Scientist: The surface this binder covers is a mostly helical face of a DUF2891 family protein from Bacteroidota, perhaps one domain of the full protein. The binder is an 88-residue minibinder that lays its second and third helices against it.

Target sequence: MKYYLAALLVTTSLCFSQQLTEVQAVALAKLPMKCLQQEYPNKLSQMLADSTELAGPKTLHPAFYGCFDWHSSVHGHWSLVYLLNRFPNLAGREEIINKLKINLSKENIAQEIAYLNKKPL

Starting binder: QRRRREEFEARINRIRQRWFEFRNGGFGPSERSLEREIMIDMLELMLDLWEDADEGENDDEFIDRIQEALDLLFEFLMPPASEEEEAQ

Structure prediction before any mutation:
Amino acid sequence: MKYYLAALLVTTSLCFSQQLTEVQAVALAKLPMKCLQQEYPNKLSQMLADSTELAGPKTLHPAFYGCFDWHSSVHGHWSLVYLLNRFPNLAGREEIINKLKINLSKENIAQEIAYLNKKPL
Amino acid sequence: QRRRREEFEARINRIRQRWFEFRNGGFGPSERSLEREIMIDMLELMLDLWEDADEGENDDEFIDRIQEALDLLFEFLMPPASEEEEAQ
């Protein structure tokens, strides 16, 4: 009885000091892999000058439309790239890279720049 | 190629310096204009990475370069929410 309690306490302390594992990294990748290309729900913080400016989140932010808003989308992309660099043999690596290349394509980044340039001073 | 890497890092350092001055200088009514310019500079860095990648970049080089650009965007987009809440 007493030996099991002491072993439990030691095991708990070791868990707090553990480094991120590849299994945990795969689990952490699941949320951004699910949301980066999920257009809704979405919080667009945009003032419209008139109805011609009305468009959906993906049209307005073709790179960063997923994960609810622009900030969360950037964070989701960052998280996937971090995990890929931290775990070069991460399970699902090819699928993650393909999703990043689709969202962060030249065309999509150019449209994000064009969007920012349309904002009034 | 090595010149582009050095130029890329120099642009990153200039963007970080502008961001530091923005946060500490308290720029007045033009704060949103400067913020927009800094975001555009960061996105143009990502476009330049793609032009280099078309010359045979493998996936590891893509991931490494994209991480540096996304680090800037992520750090810049972290708003000082506690400062806004303190003002309330």
């Amino acid at each position: 009885m007493k030996y099991y309690l002491a072993a439990l306490l030691v095991t708990t302390s070791l868990c707090f000091s553990q480094q991120l594992t590849e299994v945990q990294a795969v689990a952490l990748a699941k949320l951004p892999m699910k949301c980066l290309q999920q257009e809704y729900p979405n919080k667009l913080s945009q003032m419209l000058a008139d109805s011609t400016e009305l468009a959906g989140p993906k049209t307005l932010h073709p790179a960063f439309y997923g994960c609810f808003d622009w900030h969360s989308s950037v964070h989701g992309h960052w998280s996937l790239v971090y995990l890929l660099n931290r775990f070069p043999n991460l399970a699902g690596r090819e699928e993650i890279i393909n999703k990043l290349k689709i969202n962060l394509s030249k065309e999509n980044i150019a449209q994000e720049i064009a969007y920012l340039n349309k904002k009034p001073l | 190629q090595r010149r582009r890497r050095e130029e890329f890092e120099a642009r990153i350092n200039r963007i970080r310096q502008r961001w530091f001055e923005f946060r500490n200088g308290g720029f007045g009514p033009s704060e949103r204009s400067l913020e927009r310019e800094i975001m555009i500079d960061m996105l143009e860095l990502m476009l330049d990475l793609w032009e280099d990648a078309d010359e045979g970049e493998n996936d590891d080089e893509f991931i490494d370069r994209i991480q540096e650009a996304l680090d800037l965007l992520f750090e810049f987009l972290m708003p000082p929410a506690s400062e806004e809440e303190e003002a309330q």

Colleague: Each effect I describe reflects how good the interface looks in a predicted structure, so structures and outcomes alike are computed, not measured. Swapped residues are always the binder's, and the partners they touch are the target's.

Scientist: Asp54 grazes Lys106, and Asp71 hydrogen-bonds to Trp78. Is Asp54→His/Asp71→Phe something I'd regret ordering, binding-wise?

Colleague: Not really; predicted binding is about unchanged. His54 finds no steady partner, and Phe71 rests against Trp78, perhaps making up for the lost hydrogen bond. The starting binder remains the working design.

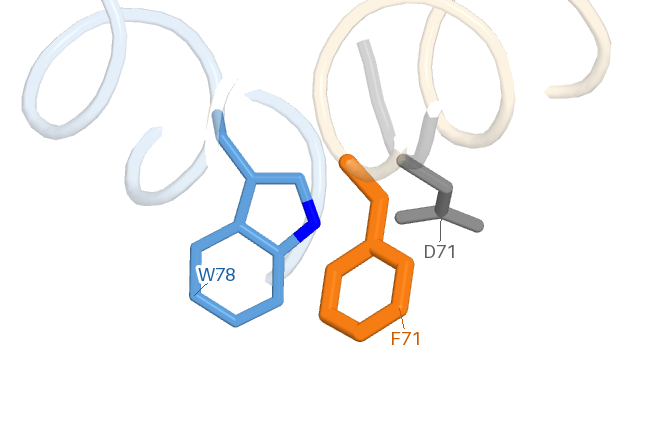
Asp71→Phe beside the target's Trp78, with the old side chain gray, the new one orange and target residues blue. In every panel, a dashed line is a polar contact in that particular model; the text follows the consensus of the predictions, so the two can differ.

Scientist: Glu44 brushes Ile113, while Asp59 lies against Ile97 and forms a salt bridge with Lys101. What happens to binding with Glu44→Asp/Asp59→Lys?

Colleague: It probably deteriorates, and the model cannot place the binder reliably. A lysine facing Lys101 would turn attraction into repulsion, though the other swap may contribute.

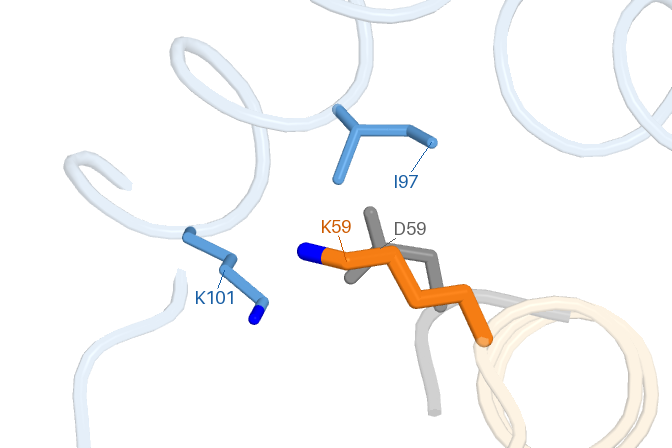
Asp59→Lys with the target's Ile97 and Lys101.

Scientist: Asp60 pairs with Arg93, Glu44 skims Ile113, and Asp71 bonds to Trp78. Would you expect Glu44→Arg/Asp60→Gln/Asp71→Thr to loosen the hold?

Colleague: No, it is predicted to tighten it, and this becomes the working design. Arg44 packs against Ile113, Gln60 hydrogen-bonds to both Asn85 and Arg93, and Thr71 keeps the bond to Trp78. The longer side chains at 44 and 60 may reach their partners better, but no single swap can take the credit.

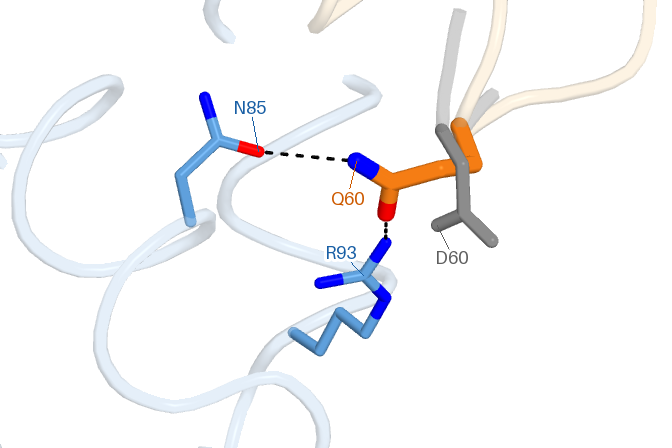
Asp60→Gln with the target's Asn85 and Arg93.

Scientist: Arg44 now leans on Ile113, and Glu51 has no steady partner. How does Arg44→Leu/Glu51→Gln compare with the working design?

Colleague: It probably underperforms it. Leu44 still meets Ile113, and Gln51 just grazes Lys106, so the contacts don't explain the drop.

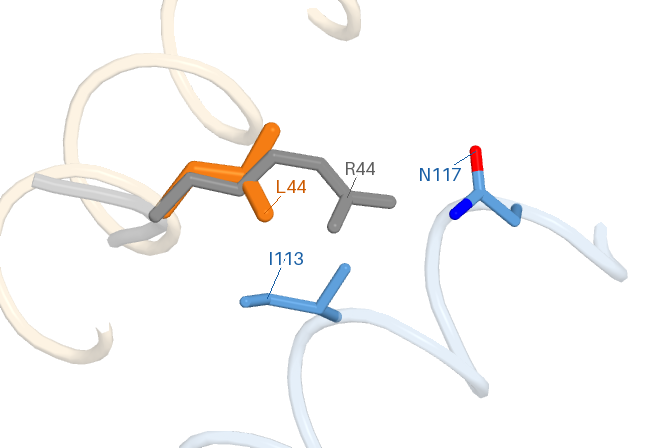
Arg44→Leu with the target's Ile113 and Asn117.

Scientist: Arg36 rests on Leu116, and Thr71 hydrogen-bonds to Trp78. With Arg36→Lys/Thr71→Trp, would binding suffer?

Colleague: No, it is expected to hold steady. Lys36 keeps the Leu116 contact and Trp71 packs against Trp78, although the binder's Phe62 and Phe74 lose contacts. Position 71 seems to accept either a hydrogen-bonding group or a ring.

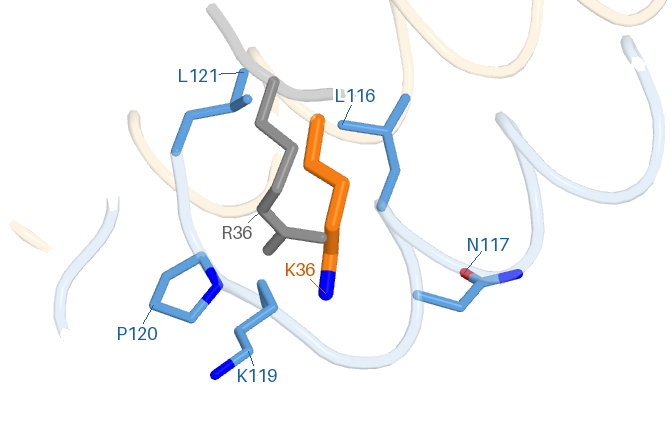
Arg36→Lys with the target's Leu116, Asn117, Lys119 and Leu121.

Scientist: Gln60 bonds to Asn85 and Arg93, and Leu70 nestles among His77, Trp78 and Val81. Would I regret ordering Gln60→Lys/Leu70→Arg?

Colleague: Probably; predicted binding gets far worse, with no trustworthy placement of the binder. Arg70 would push a charge into a largely nonpolar patch, and Lys60 would face the positive Arg93. Either could be responsible.

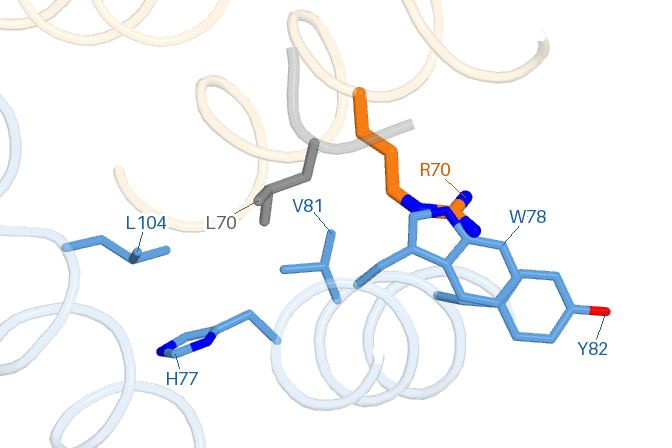
Leu70→Arg, laid onto the earlier design's pose, with the target's His77, Trp78 and Val81.

Scientist: Arg44 contacts Ile113, and Leu73 touches the target's Phe64, Trp70 and Val74. What happens to binding with Arg44→Trp/Leu73→Phe?

Colleague: It probably weakens. Both rings keep the old partners, while contacts shift around the target's Lys119 and Leu121. The extra bulk may disturb the fit, but the contacts show no clear cause.

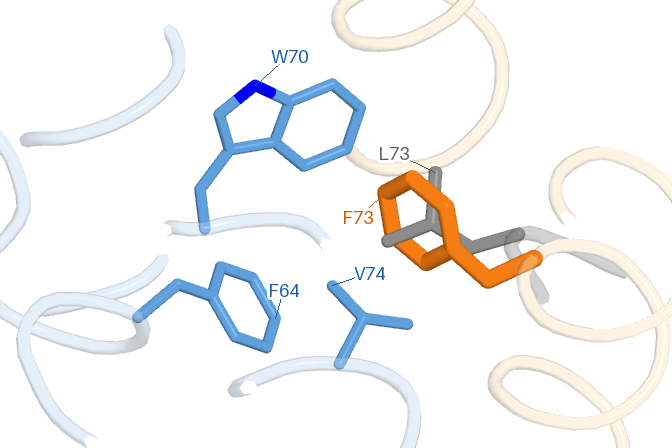
Leu73→Phe with the target's Phe64, Trp70 and Val74.

Scientist: Ile40 sits against Leu116 and Asn117, and Leu47 against Lys106 and Ile113. Would Ile40→Val/Leu47→Met loosen the hold?

Colleague: No, the modelled hold is about the same. Val40 touches Ile113 and Leu116, and Met47 lies along Lys106, Ile109 and Ala110. The binder's Glu51 also gains a salt bridge to Lys106. Both swaps stay nonpolar, which may be why they are tolerated.

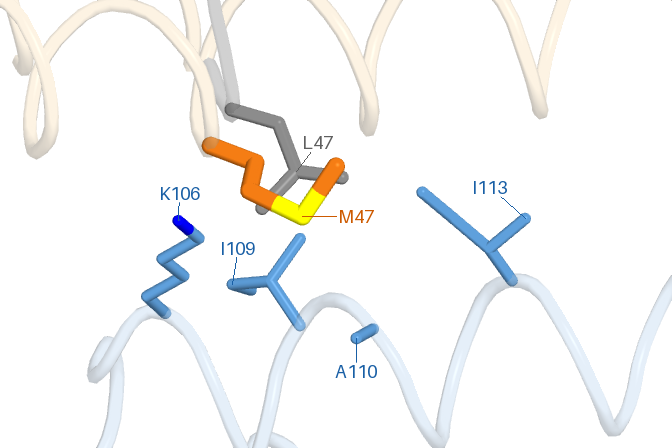
Leu47→Met with the target's Lys106, Ile109, Ala110 and Ile113.

Scientist: Arg44 packs against Ile113, and Asp59 has its Ile97 contact and Lys101 salt bridge. Evaluate Arg44→Gln/Asp59→Gln against the working design.

Colleague: It probably matches it. Gln44 only brushes Ile113, and Gln59 keeps Ile97 without the salt bridge. That bridge therefore looks dispensable, which suggests the earlier lysine design suffered from more than its loss.

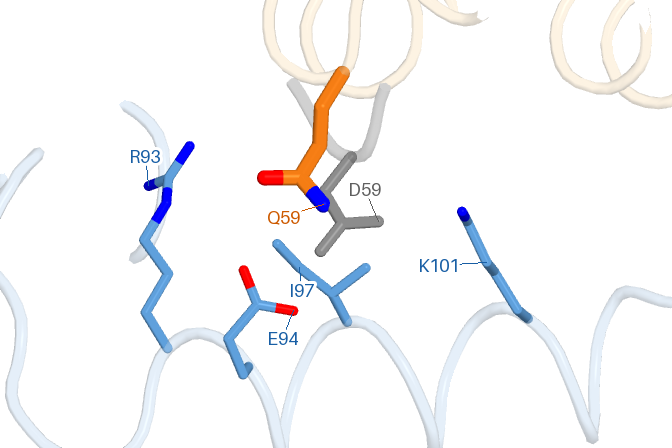
Asp59→Gln with the target's Arg93, Glu94, Ile97 and Lys101.

Scientist: Met46 touches Ile109, and Ile63 touches Leu84 and Ile97. If Met46→Ile/Ile63→Leu were made, would binding suffer?

Colleague: No, it is predicted to improve, so this becomes the working design. Both residues keep their partners, the backbone of Leu63 hydrogen-bonds to Asn85, and the binder's Ile40 gains contact with Ile113. I infer a better match of shape to these nonpolar patches, from one swap or both.

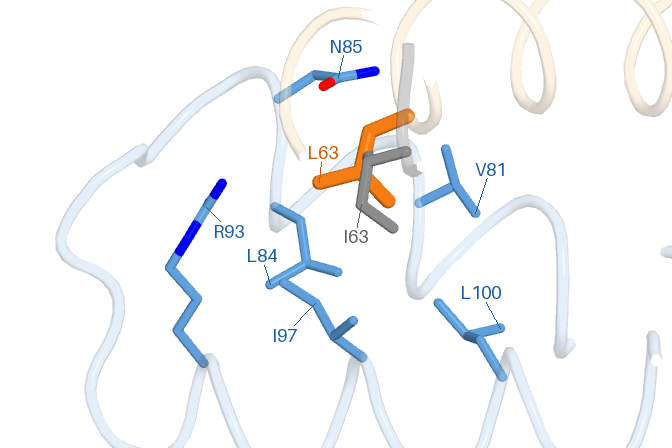
Ile63→Leu with the target's Val81, Leu84, Asn85 and Ile97.

Scientist: Met39 rests on Trp70 and Leu116, and Leu43 sits among Phe64, Ile109, Glu112 and Ile113. Is Met39→Ile/Leu43→Tyr an order I'd regret?

Colleague: Not really; computed binding stays about level. Ile39 keeps both partners. Tyr43 keeps leucine's, adds Leu116 and hydrogen-bonds to Trp70. There seems to be room for a ring, but the added contacts bring no evident gain, and the working design stays.

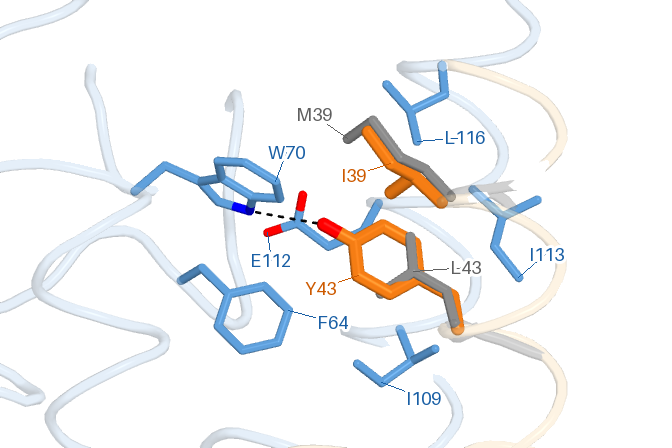
Leu43→Tyr and Met39→Ile with the target's Phe64, Trp70, Ile109, Glu112, Ile113 and Leu116.

Scientist: Leu43 occupies that same hollow, Leu47 touches Lys106 and Ile109, and Met78, in a loop, has no steady partner. What happens with Leu43→Gly/Leu47→Ile/Met78→Phe?

Colleague: Binding probably deteriorates sharply. Gly43 hardly reaches Ile109 and Ile113, whereas Ile47 keeps its partners and adds Ala110, and Phe78 meets His71. Glycine is the likeliest cause, since it empties the hollow and tends to destabilize helices, but it isn't tested alone.

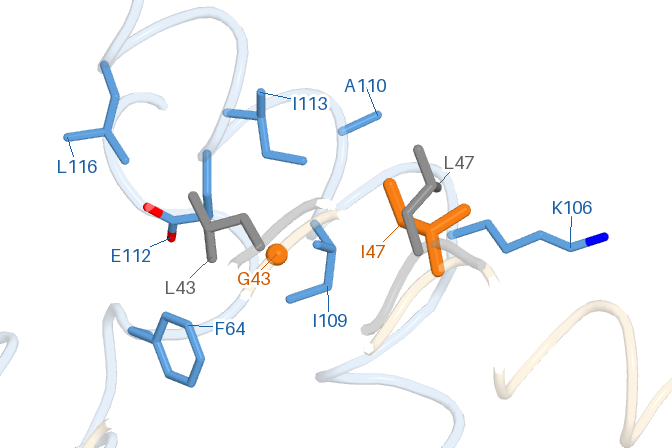
Leu47→Ile and Leu43→Gly with the target's Phe64, Lys106, Ile109 and Ile113.

Scientist: Gln60 bonds to Asn85 and Arg93, Leu63 packs against Leu84 and Ile97, and Gln67 touches Val81 and bonds to Asn85. Would Gln60→Glu/Leu63→Gln/Gln67→Arg loosen the hold?

Colleague: Yes, greatly, according to the prediction, which finds no dependable binding position. Gln63 would bring a polar amide into a nonpolar patch, and the other swaps could upset the hydrogen bonds around Asn85. Their effects can't be separated.

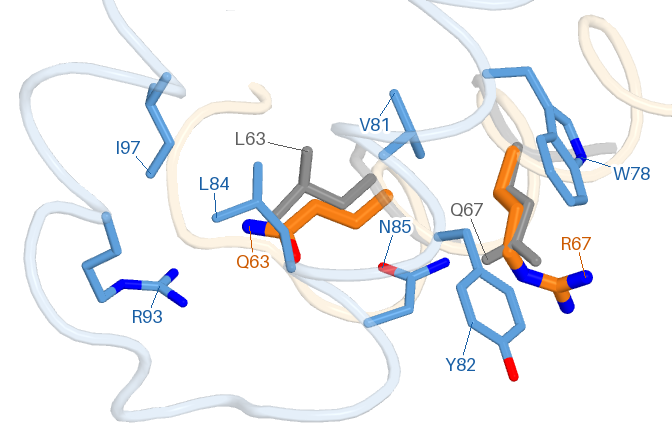
Leu63→Gln and Gln67→Arg with the target's Val81, Leu84, Asn85 and Ile97.

Scientist: Asp64 grazes Asn85, and Gln67 bonds to it while touching Val81. How does Asp64→Tyr/Gln67→Ile compare with the working design?

Colleague: It probably does about as well. Tyr64 lies against Asn85, and Ile67 against Trp78, Val81 and Tyr82. The added packing may offset the lost hydrogen bond.

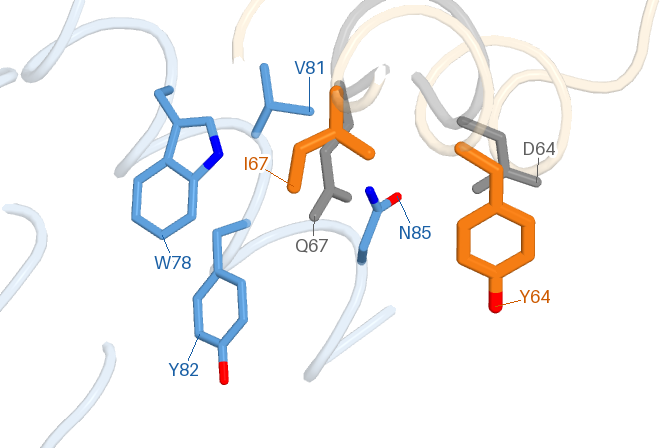
Gln67→Ile and Asp64→Tyr with the target's Trp78, Val81, Tyr82 and Asn85.

Scientist: Asp59 pairs with Lys101, and Phe74 leans on His75. With Asp59→Glu/Phe74→Val, would binding suffer?

Colleague: No, predicted binding improves, and this is the new working design. Glu59 forms its salt bridge with Arg93 instead and touches Ile97, while the binder's Val74 meets both His75 and Trp78. The longer acid may reach a better partner, or the smaller valine may seat the helix more snugly.

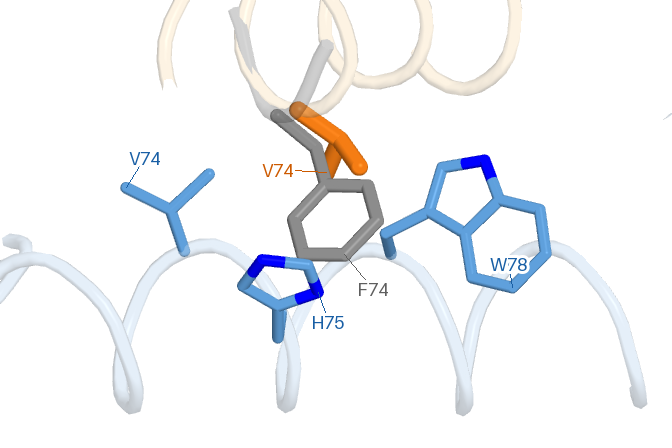
The binder's Phe74→Val with the target's Val74, His75 and Trp78.

Scientist: Trp50 spans Lys101, Leu104, Ser105 and Lys106 and hydrogen-bonds to the Leu104 backbone, while Ile66 touches Val81. Would I regret ordering Trp50→Met/Ile66→Leu?

Colleague: No, it improves predicted binding and becomes the working design. Met50 keeps only Lys101 and Leu104, but Leu66 reaches Leu104 as well as Val81. The binder's Glu51 also gains contact with Lys106, and its Leu70 with Val81. Two aliphatic side chains may fit around Leu104 better than the pair with the bulky ring.

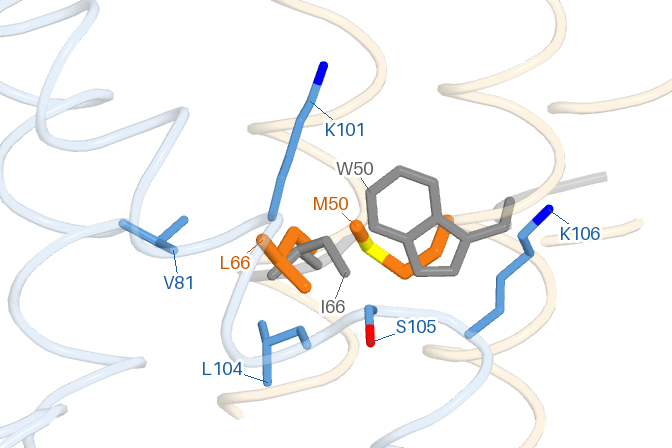
Trp50→Met and Ile66→Leu with the target's Val81, Lys101, Leu104 and Lys106.

Scientist: Met39 touches Trp70 and Leu116, Gln67 touches Val81 and bonds to Asn85, and Pro80 has no steady partner. What happens with Met39→Ile/Gln67→Glu/Pro80→Ile?

Colleague: Binding probably stays level. Ile39 keeps only Leu116, and Ile80 finds no lasting contact. Glu67 retains glutamine's partners and adds a salt bridge to Arg86, which may be too exposed to count for much. These swaps aren't kept.

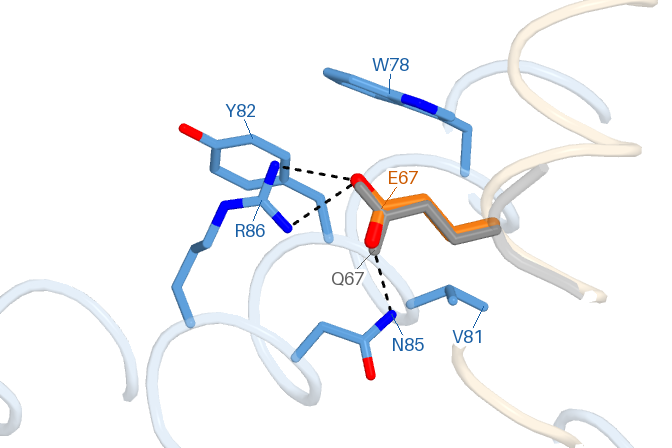
Gln67→Glu with the target's Val81, Asn85 and Arg86.

Scientist: Which design comes out best overall?

Colleague: The working design, carrying Glu44→Arg/Met46→Ile/Trp50→Met/Asp59→Glu/Asp60→Gln/Ile63→Leu/Ile66→Leu/Asp71→Thr/Phe74→Val. Its modelled interface is confident, and it is predicted to bind far better than the start.

Final binder: QRRRREEFEARINRIRQRWFEFRNGGFGPSERSLEREIMIDMLRLILDLMEDADEGENEQEFLDRLQEALTLLVEFLMPPASEEEEAQ

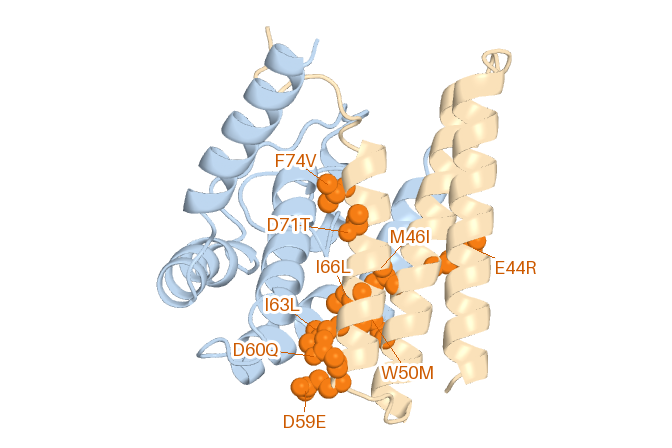
The final complex, with the target pale blue, the binder pale orange and the side chains that differ from the start as orange spheres.

Scientist: So what does this target want from a binder?

Colleague: The predictions favor mostly medium-sized nonpolar side chains along both helices. On the second helix, binder positions 39, 40, 43, 46, 47 and 50 cover the target's surface from Leu104 to Leu116, with leucine or tyrosine filling the hollow at 43. On the third, leucines at 63, 66, 70, 73 and 77 and valine at 74 follow the target from Ile97 and Leu84 across to Trp70.

At the polar edge, they favor glutamate at binder position 59 and glutamine at 60, facing the target's Arg93 and Asn85. Arginine or glutamine suits 44, while 67 and 71 accept several polar or nonpolar residues.

They count against designs with lysine at 59 or 60, polar or charged residues at 63 or 70, glycine at 43, or added bulk at 44 and 73 together. Since every swap comes with others, these preferences are inferences. Overall, this target appears to reward well-fitted shape more than larger side chains or extra contacts.